Side-chain substitutions in a minibinder against a SnoaL-like cyclase

A methionine on a helix near the C-terminus of the target, a bacterial SnoaL-like polyketide cyclase, offered a flexible, nonpolar side chain amid proline-rich loops. An 86-residue minibinder was modelled against this site. All structures and binding effects described here were predicted by computation, and none was measured.

Target sequence: MTTSTDEITTLVRRLEDAMNSRRLDLLDDILAPDFQRHCEATPDFDVRSREDFKEFLRSNTESFPDNVQTFTQVVADGDRAGIWATYEGTQSGALGPFPASGRRTRFGFGGVLRVVDGRIAELWVTWDNMTILGQLGHLPAADTAAR

Starting binder: MKKKSDEEQEEILDKFRESLFKSLPELFKEMKKKGELISDFFKANYNIIKEYMRHYGAEPDKKVIERFFKKTDKNNDKYFKKIDKQ

The two are predicted to dock like this:
Amino acid sequence: MTTSTDEITTLVRRLEDAMNSRRLDLLDDILAPDFQRHCEATPDFDVRSREDFKEFLRSNTESFPDNVQTFTQVVADGDRAGIWATYEGTQSGALGPFPASGRRTRFGFGGVLRVVDGRIAELWVTWDNMTILGQLGHLPAADTAAR
Amino acid sequence: MKKKSDEEQEEILDKFRESLFKSLPELFKEMKKKGELISDFFKANYNIIKEYMRHYGAEPDKKVIERFFKKTDKNNDKYFKKIDKQ
Repeated sequence: MTTSTDEITTLVRRLEDAMNSRRLDLLDDILAPDFQRHCEATPDFDVRSREDFKEFLRSNTESFPDNVQTFTQVVADGDRAGIWATYEGTQSGALGPFPASGRRTRFGFGGVLRVVDGRIAELWVTWDNMTILGQLGHLPAADTAAR
Repeated sequence: MKKKSDEEQEEILDKFRESLFKSLPELFKEMKKKGELISDFFKANYNIIKEYMRHYGAEPDKKVIERFFKKTDKNNDKYFKKIDKQ
């Protein structure tokens, strides 16, 4: 079943609200039960269901309890949409091996989503982990090394 | 497109190691107390090594990364002493 542009935009806003309000129970009406997330930036998180994604979001909130994600662009075409988003938060918890820095990160990420039967069924996203780690003080400053 | 030489790739990774000693000294001190090697951190975070190399214009090369692990192991005690001095 093909979802209209307005329906996809509404799903994206509901997803944004659910994540930012920590109302993960709302995802039951937003994401398909077999929701798939593909993200090369988080190879340690294999998301193959809606429940897996809830666990990913919980883990992320442990690292950045005040995180806010904002979808700034949504471009729909048929049952798919291209998205652009910003993520910001303060690292008050550990992020993998990197201890809490107390520092703030703000970065952009993009992706594509696919809708089936009125729910988001698949998401492809990625971002640059070096941007995040650099902002958090876990990496060296950029070198003047060879270009 | 010009490829980075093995030596250039090794220098990129050497700088990464140095930077982490400065930014994560307590992590490495705790590893030392547990009898863990500095290279254990890098092996556990292999994805980050690859992303770091690409960030500085080097396509990850498994053989170069393995030499980096061996060099880190060879100098393990020297590096822990360096961390303690910081």

Initially, binder helix 4 surrounded that methionine, Met130, with Ile48, Glu51, Tyr52 and His55. Helix 1 lay along target Leu139 and Pro140, while helices 2 and 3 met target Pro97. Each variant was made from, and compared with, the best binder so far, called the template.

The substitution p.Glu51Gln changed a helix 4 glutamate that hydrogen-bonded to target Asn129 and rested against both it and Met130. The variant was predicted to bind more tightly and became the template. Gln51 kept only the hydrogen bond, and binder Leu20 gained contact with target Leu139. Apparently, this bond did not require a negative charge.

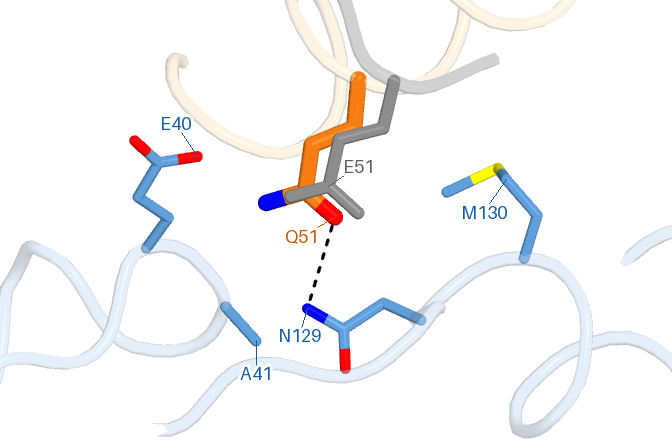
The p.Glu51Gln site, with the old side chain gray, the new one orange, and target residues including Asn129 and Met130 blue. The close-ups each come from a single predicted structure, whose polar contacts are dashed; only those that persist from model to model count as bonds in the text.

In a binder loop, p.Asn45Tyr replaced a residue that grazed target Pro97. It was expected to hurt. The binder could not be placed reliably, so no new contacts were available to explain the loss.

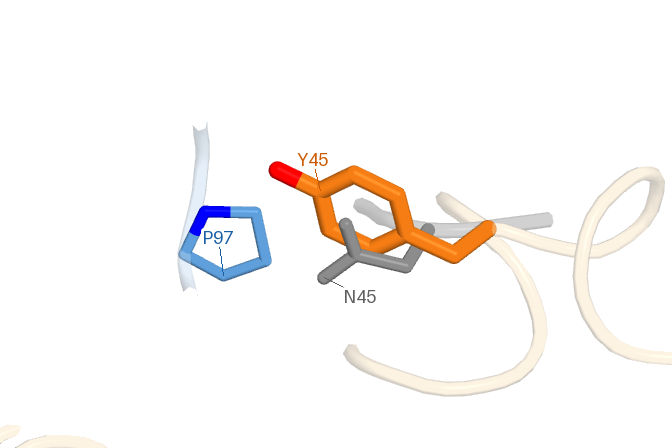
The p.Asn45Tyr site with target Pro97.

On helix 4, p.Tyr52Gln exchanged a ring lying against target Met130 for an amide. The calculation strongly disfavored it and gave no dependable binding geometry. A polar amide was probably a poor substitute for the broad aromatic face beside the methionine.

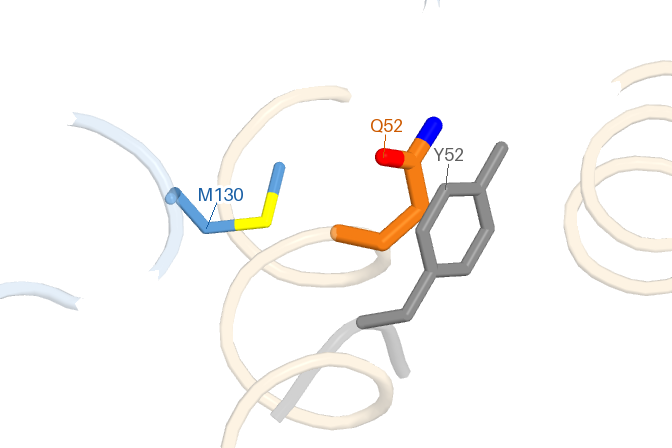
The p.Tyr52Gln site with target Met130.

The pair p.Glu36Leu + p.Asn47His altered a loop glutamate with no lasting target contact and a helix 4 asparagine that touched target Pro43 and hydrogen-bonded to target Asp44. Much weaker binding was predicted. The arrangement of the complex was uncertain, and neither substitution could be blamed alone.

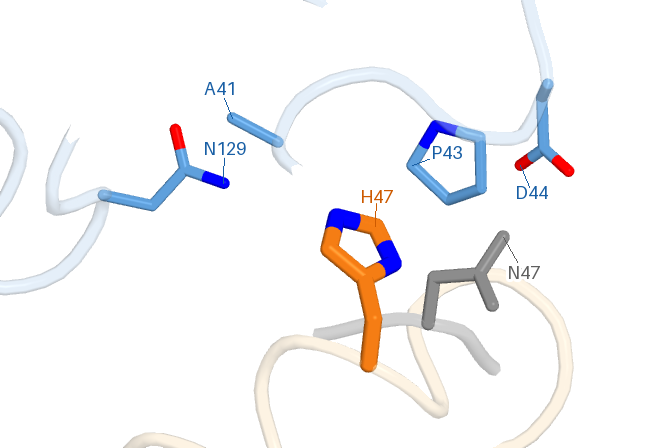
The p.Asn47His site with target Pro43 and Asp44.

With p.His55Thr, a helix 4 ring resting on target Met130 gave way to a short, branched side chain. This was predicted to be highly deleterious. No trustworthy placement emerged; threonine may have lacked the reach of histidine, and it generally suits helices poorly.

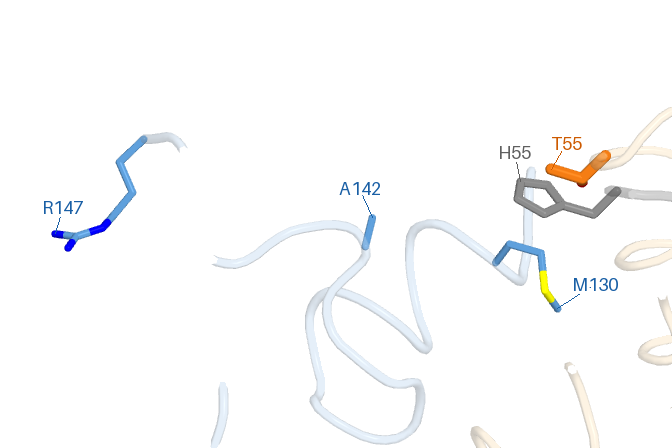
The p.His55Thr site with target Met130, Ala142 and Arg147.

The variant p.Tyr52Ile put an aliphatic side chain where tyrosine had covered target Met130. It was predicted to bind far more weakly. Its contacts could not be assigned, but the result suggested that hydrophobicity alone was insufficient here.

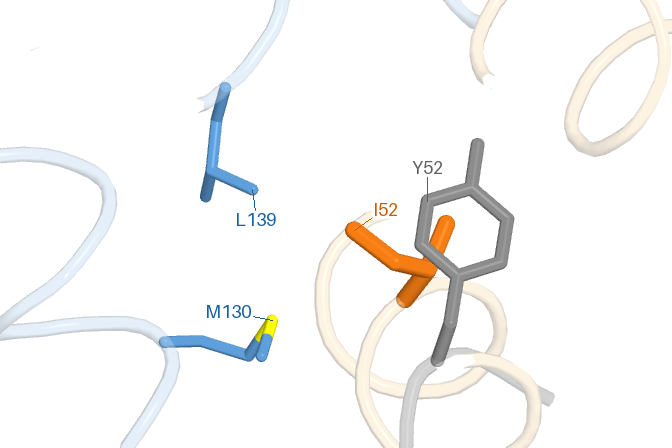
The p.Tyr52Ile site with target Met130 and Leu139.

On helix 2, p.Leu27Trp enlarged a residue in marginal contact with target Pro97. The change was expected to hurt badly, and it left the binding mode unresolved. The rigid indole may have been hard to accommodate beside the target loop.

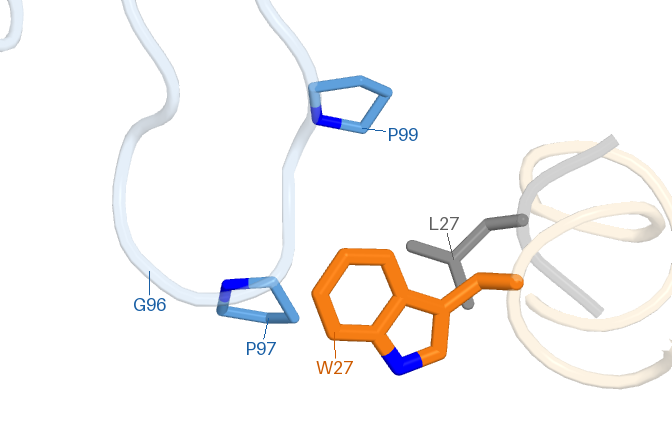
The p.Leu27Trp site with target Gly96, Pro97 and Pro99.

Target Pro97 also supported the helix 3 phenylalanine replaced in p.Phe41Arg. This variant was heavily disfavored by the calculation, with no credible docked arrangement. Aromatic rings stack well on proline, and a flexible, charged side chain presumably could not reproduce that fit.

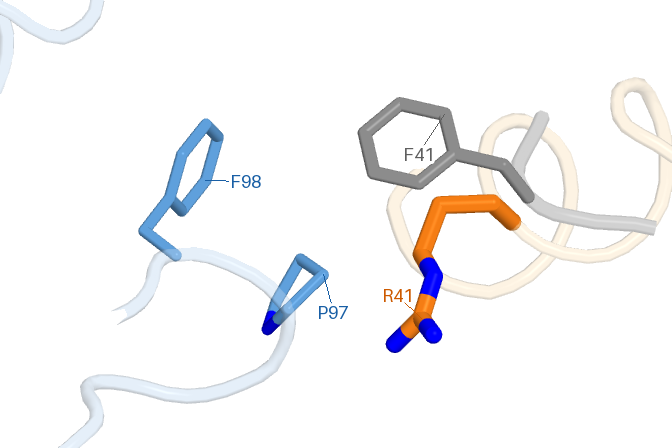
The p.Phe41Arg site with target Pro97 and Phe98.

Near the binder's N-terminus, p.Ser5Thr modified a loop residue without a persistent target partner. It was predicted to be neutral and was not retained. Threonine found no partner either, consistent with a position outside the interface.

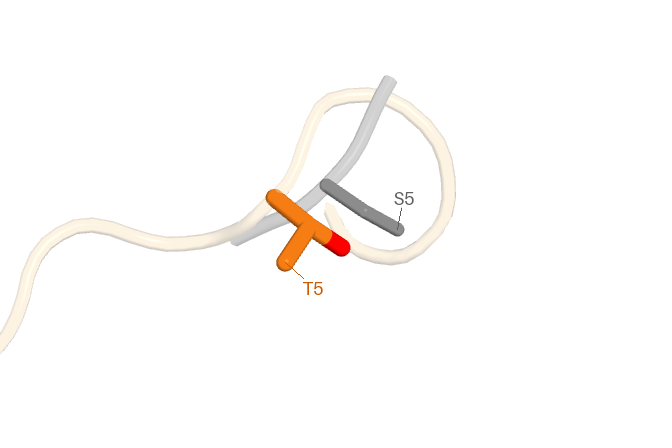
The p.Ser5Thr site, with no target residue close enough to draw.

In p.Tyr52Val, the ring against target Met130 became a small, branched group. Binding was predicted to weaken. Val52 still reached the methionine, binder Lys15 gained contact with target Pro140 and Thr144, and binder Ser19 met target Leu139. However, binder Leu20 left target Leu139, binder Asn47 no longer rested on target Pro43, and binder Ser23 lost its hydrogen bond to the backbone of target His138. Shrinking this side chain seemed to rearrange the wider interface, although the contacts did not explain why valine cost less than isoleucine.

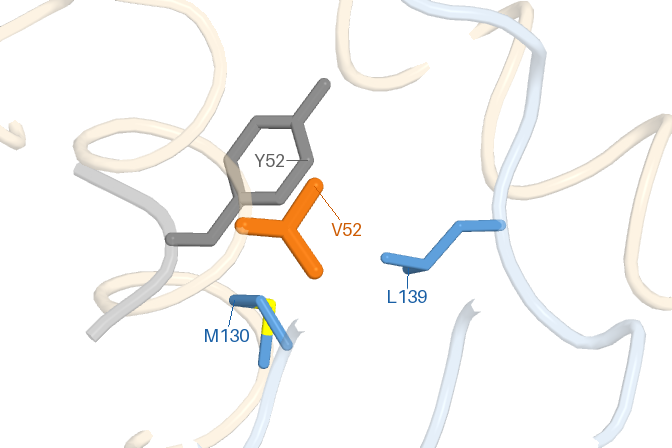
The p.Tyr52Val site with target Met130 and Leu139.

The substitution p.Phe41Leu removed the ring that met target Pro97 while keeping the position nonpolar. It was predicted to be strongly deleterious, and the binder's position became uncertain. Together with the arginine result, this pointed to a need for the size or flat face of phenylalanine.

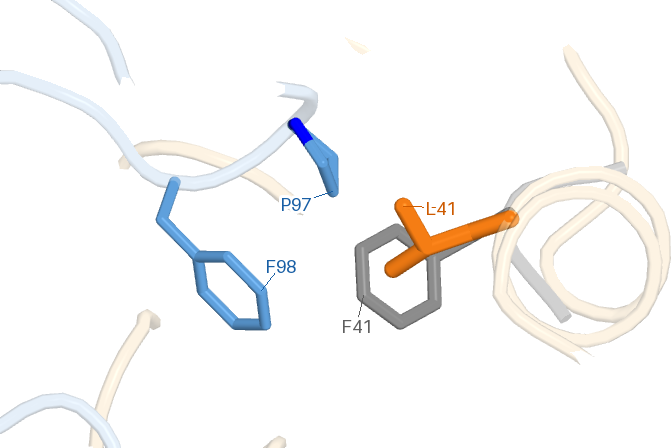
The p.Phe41Leu site with target Pro97 and Phe98.

Between helices 1 and 2, p.Leu24Ala shortened a loop residue that leaned on target Phe98. The calculation disfavored it. Ala24 touched target Pro99 instead, binder Leu20 moved from target Leu139 to Phe98, and binder Gln51 met target Met130. Binder Ser23 lost its bond to target His138, and binder Asn47 its packing against target Pro43. The leucine had probably filled space that its neighbors could cover only at a cost.

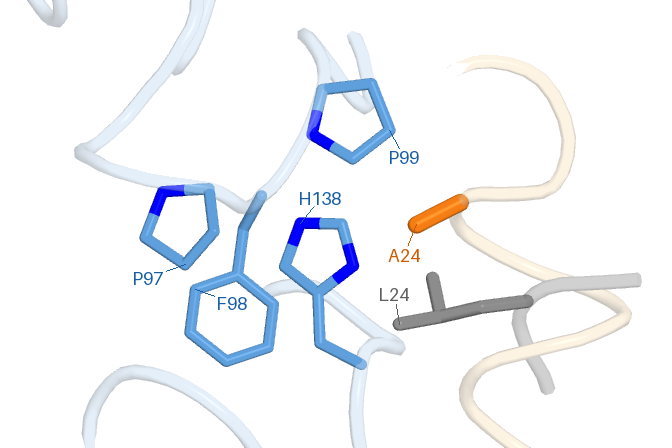
The p.Leu24Ala site with target Phe98 and Pro99.

On helix 4, p.Asn47His + p.His55Tyr changed the asparagine contacting target Pro43 and Asp44 and the histidine beside target Met130. The variant was predicted to bind more weakly. His47 stayed against the proline without bonding to the aspartate, while Tyr55 stayed against the methionine. The lost bond, the larger ring at position 55, or both could have been responsible.

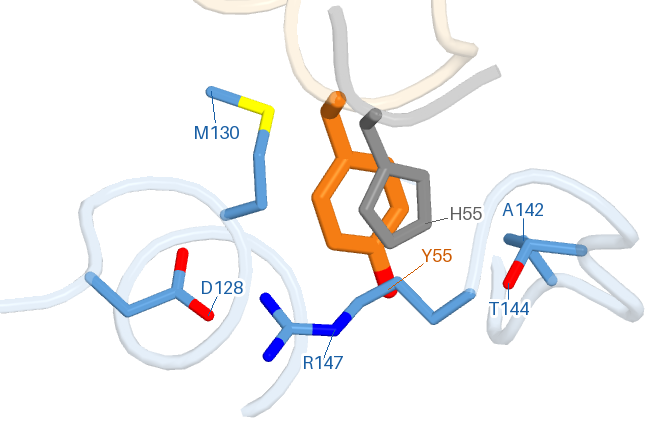
The p.His55Tyr site with target Asp128, Met130 and Ala142.

The combination p.Asn47His + p.Ile48Leu changed that same asparagine and its neighbor, which only brushed target Met130. It was predicted to be beneficial, and both substitutions entered the template. His47 again kept target Pro43 and lost Asp44, while Leu48 now lay against target Phe98. Leucine's different branching may have helped it reach that ring, but neither substitution was tested alone.

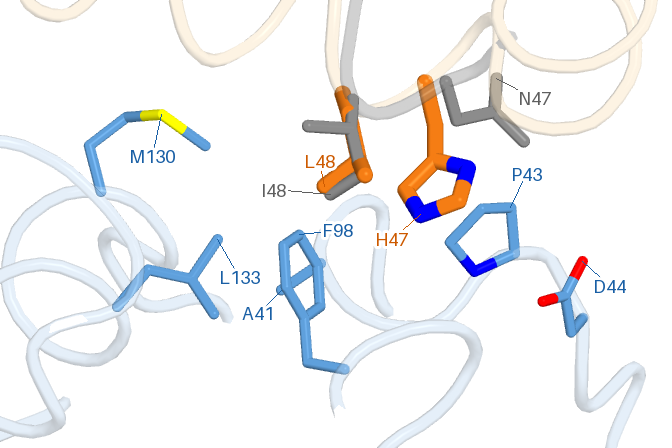
The p.Asn47His + p.Ile48Leu sites with target Pro43, Asp44, Phe98 and Met130.

With p.Gln51Asp, the amide that touched and hydrogen-bonded to target Asn129 became a shorter acid. The calculation favored this, and it was carried forward. Asp51 preserved the bond and contacted target Met130, although binder Ser19 lost contact with target Pro140. Since aspartate and the original glutamate share a charge, the geometry of the bonding group likely mattered more than charge alone.

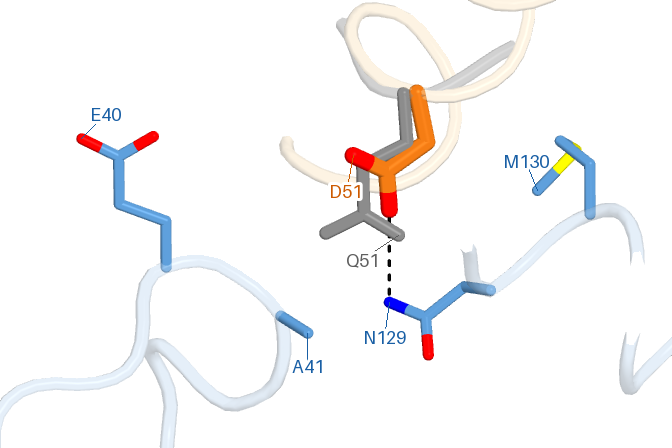
The p.Gln51Asp site with target Asn129 and Met130.

The pair p.Lys22Arg + p.Tyr52Phe replaced a helix 1 lysine skimming target Pro140 and removed the hydroxyl from the ring on target Met130. This variant was predicted to bind much more weakly. Arg22 had no stable target contact, Phe52 remained on the methionine, and binder Ser19 regained target Pro140. These modest changes did not explain so large a loss. The hydroxyl may have mattered, but its effect could not be separated from the lysine's.

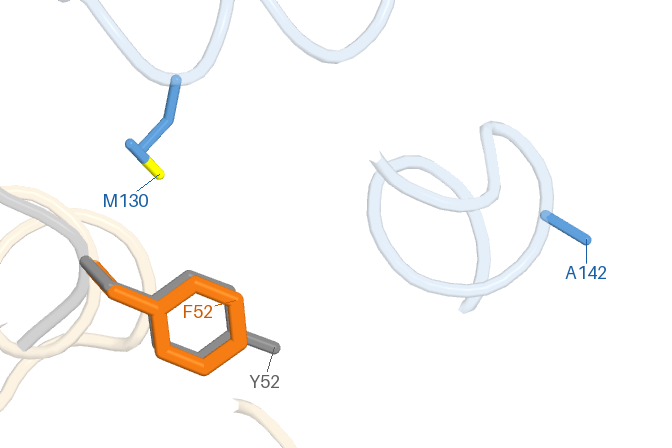
The p.Tyr52Phe site with target Met130 and Ala142.

In p.Leu27Arg, a charged side chain replaced the helix 2 leucine, which by then sat against target Pro97. It was expected to help and joined the template. Arg27 maintained that contact, and binder Ser19 gained a hydrogen bond to the backbone of target Pro140. Unlike tryptophan, arginine could perhaps lay a flexible stem along the proline while turning its charge toward water.

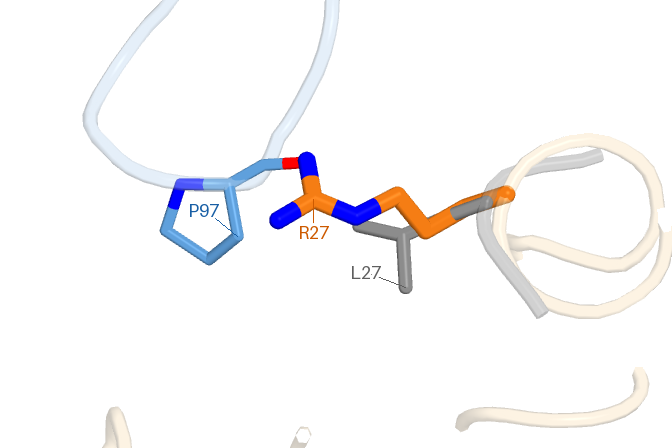
The p.Leu27Arg site with target Pro97.

On its own, p.His55Tyr replaced a histidine that now hydrogen-bonded to target Asp128 and nestled against it and Met130. The calculation strongly disfavored the variant. Tyr55 touched both residues and target Ala142, but the bond vanished and the binder shifted. Binder Leu20 and Tyr56 gained target Leu139 and Ala142, respectively, whereas binder Ser19 and Lys22 lost their interactions with target Pro140 and binder Arg27 left target Pro97. Tyrosine was probably too long for the space histidine occupied.

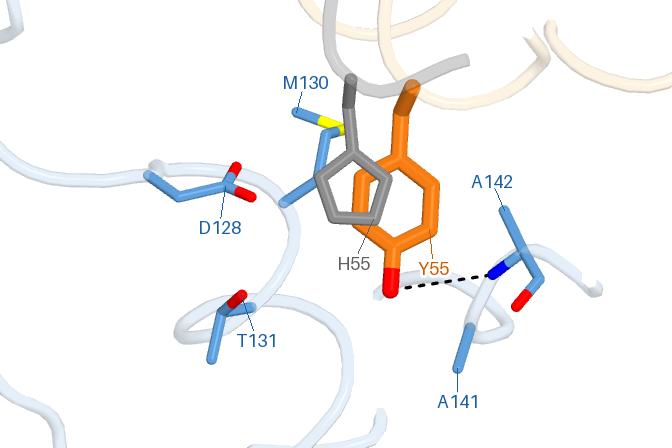
The p.His55Tyr site with target Asp128, Met130 and Ala142.

The best design overall carried p.Leu27Arg + p.Asn47His + p.Ile48Leu + p.Glu51Asp relative to the starting binder and was predicted to bind far more tightly.

Final binder: MKKKSDEEQEEILDKFRESLFKSLPERFKEMKKKGELISDFFKANYHLIKDYMRHYGAEPDKKVIERFFKKTDKNNDKYFKKIDKQ

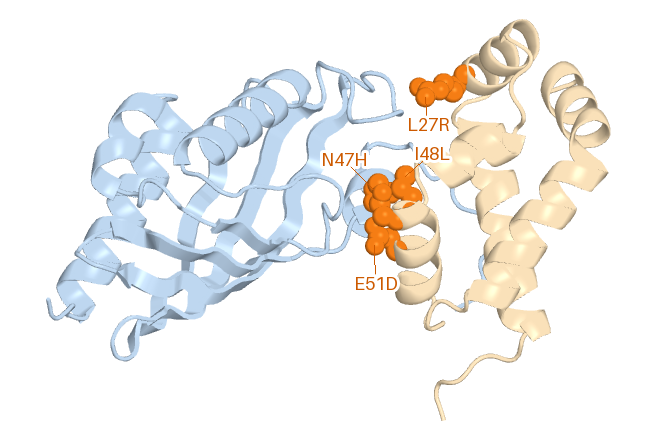
The final complex, with the target pale blue, the binder pale orange and the substituted side chains as orange spheres.

Against this target, the predictions favored a binder whose helix 4 surrounded target Met130 with closely fitted side chains: tyrosine at 52, a compact histidine at 55 bonding to target Asp128, and a short aspartate at 51 bonding to target Asn129. Binder leucines at 20, 24 and 48 covered target Phe98, and binder His47, favored only together with Leu48, met target Pro43. Beside target Pro97, the calculation preferred an aromatic ring at binder position 41 and a long, flexible arginine at 27. Helix 1 held the target loop from His138 to Pro140, with binder Phe16 and Lys22 providing packing and Ser19 and Ser23 bonding to its backbone.

The predictions argued against removing the rings at binder positions 41 and 52, shortening Leu24, exchanging His55 for threonine or tyrosine, and placing bulky aromatics at 27 or 45. Even where the target surface was nonpolar, side-chain shape appeared to count for more than hydrophobicity alone.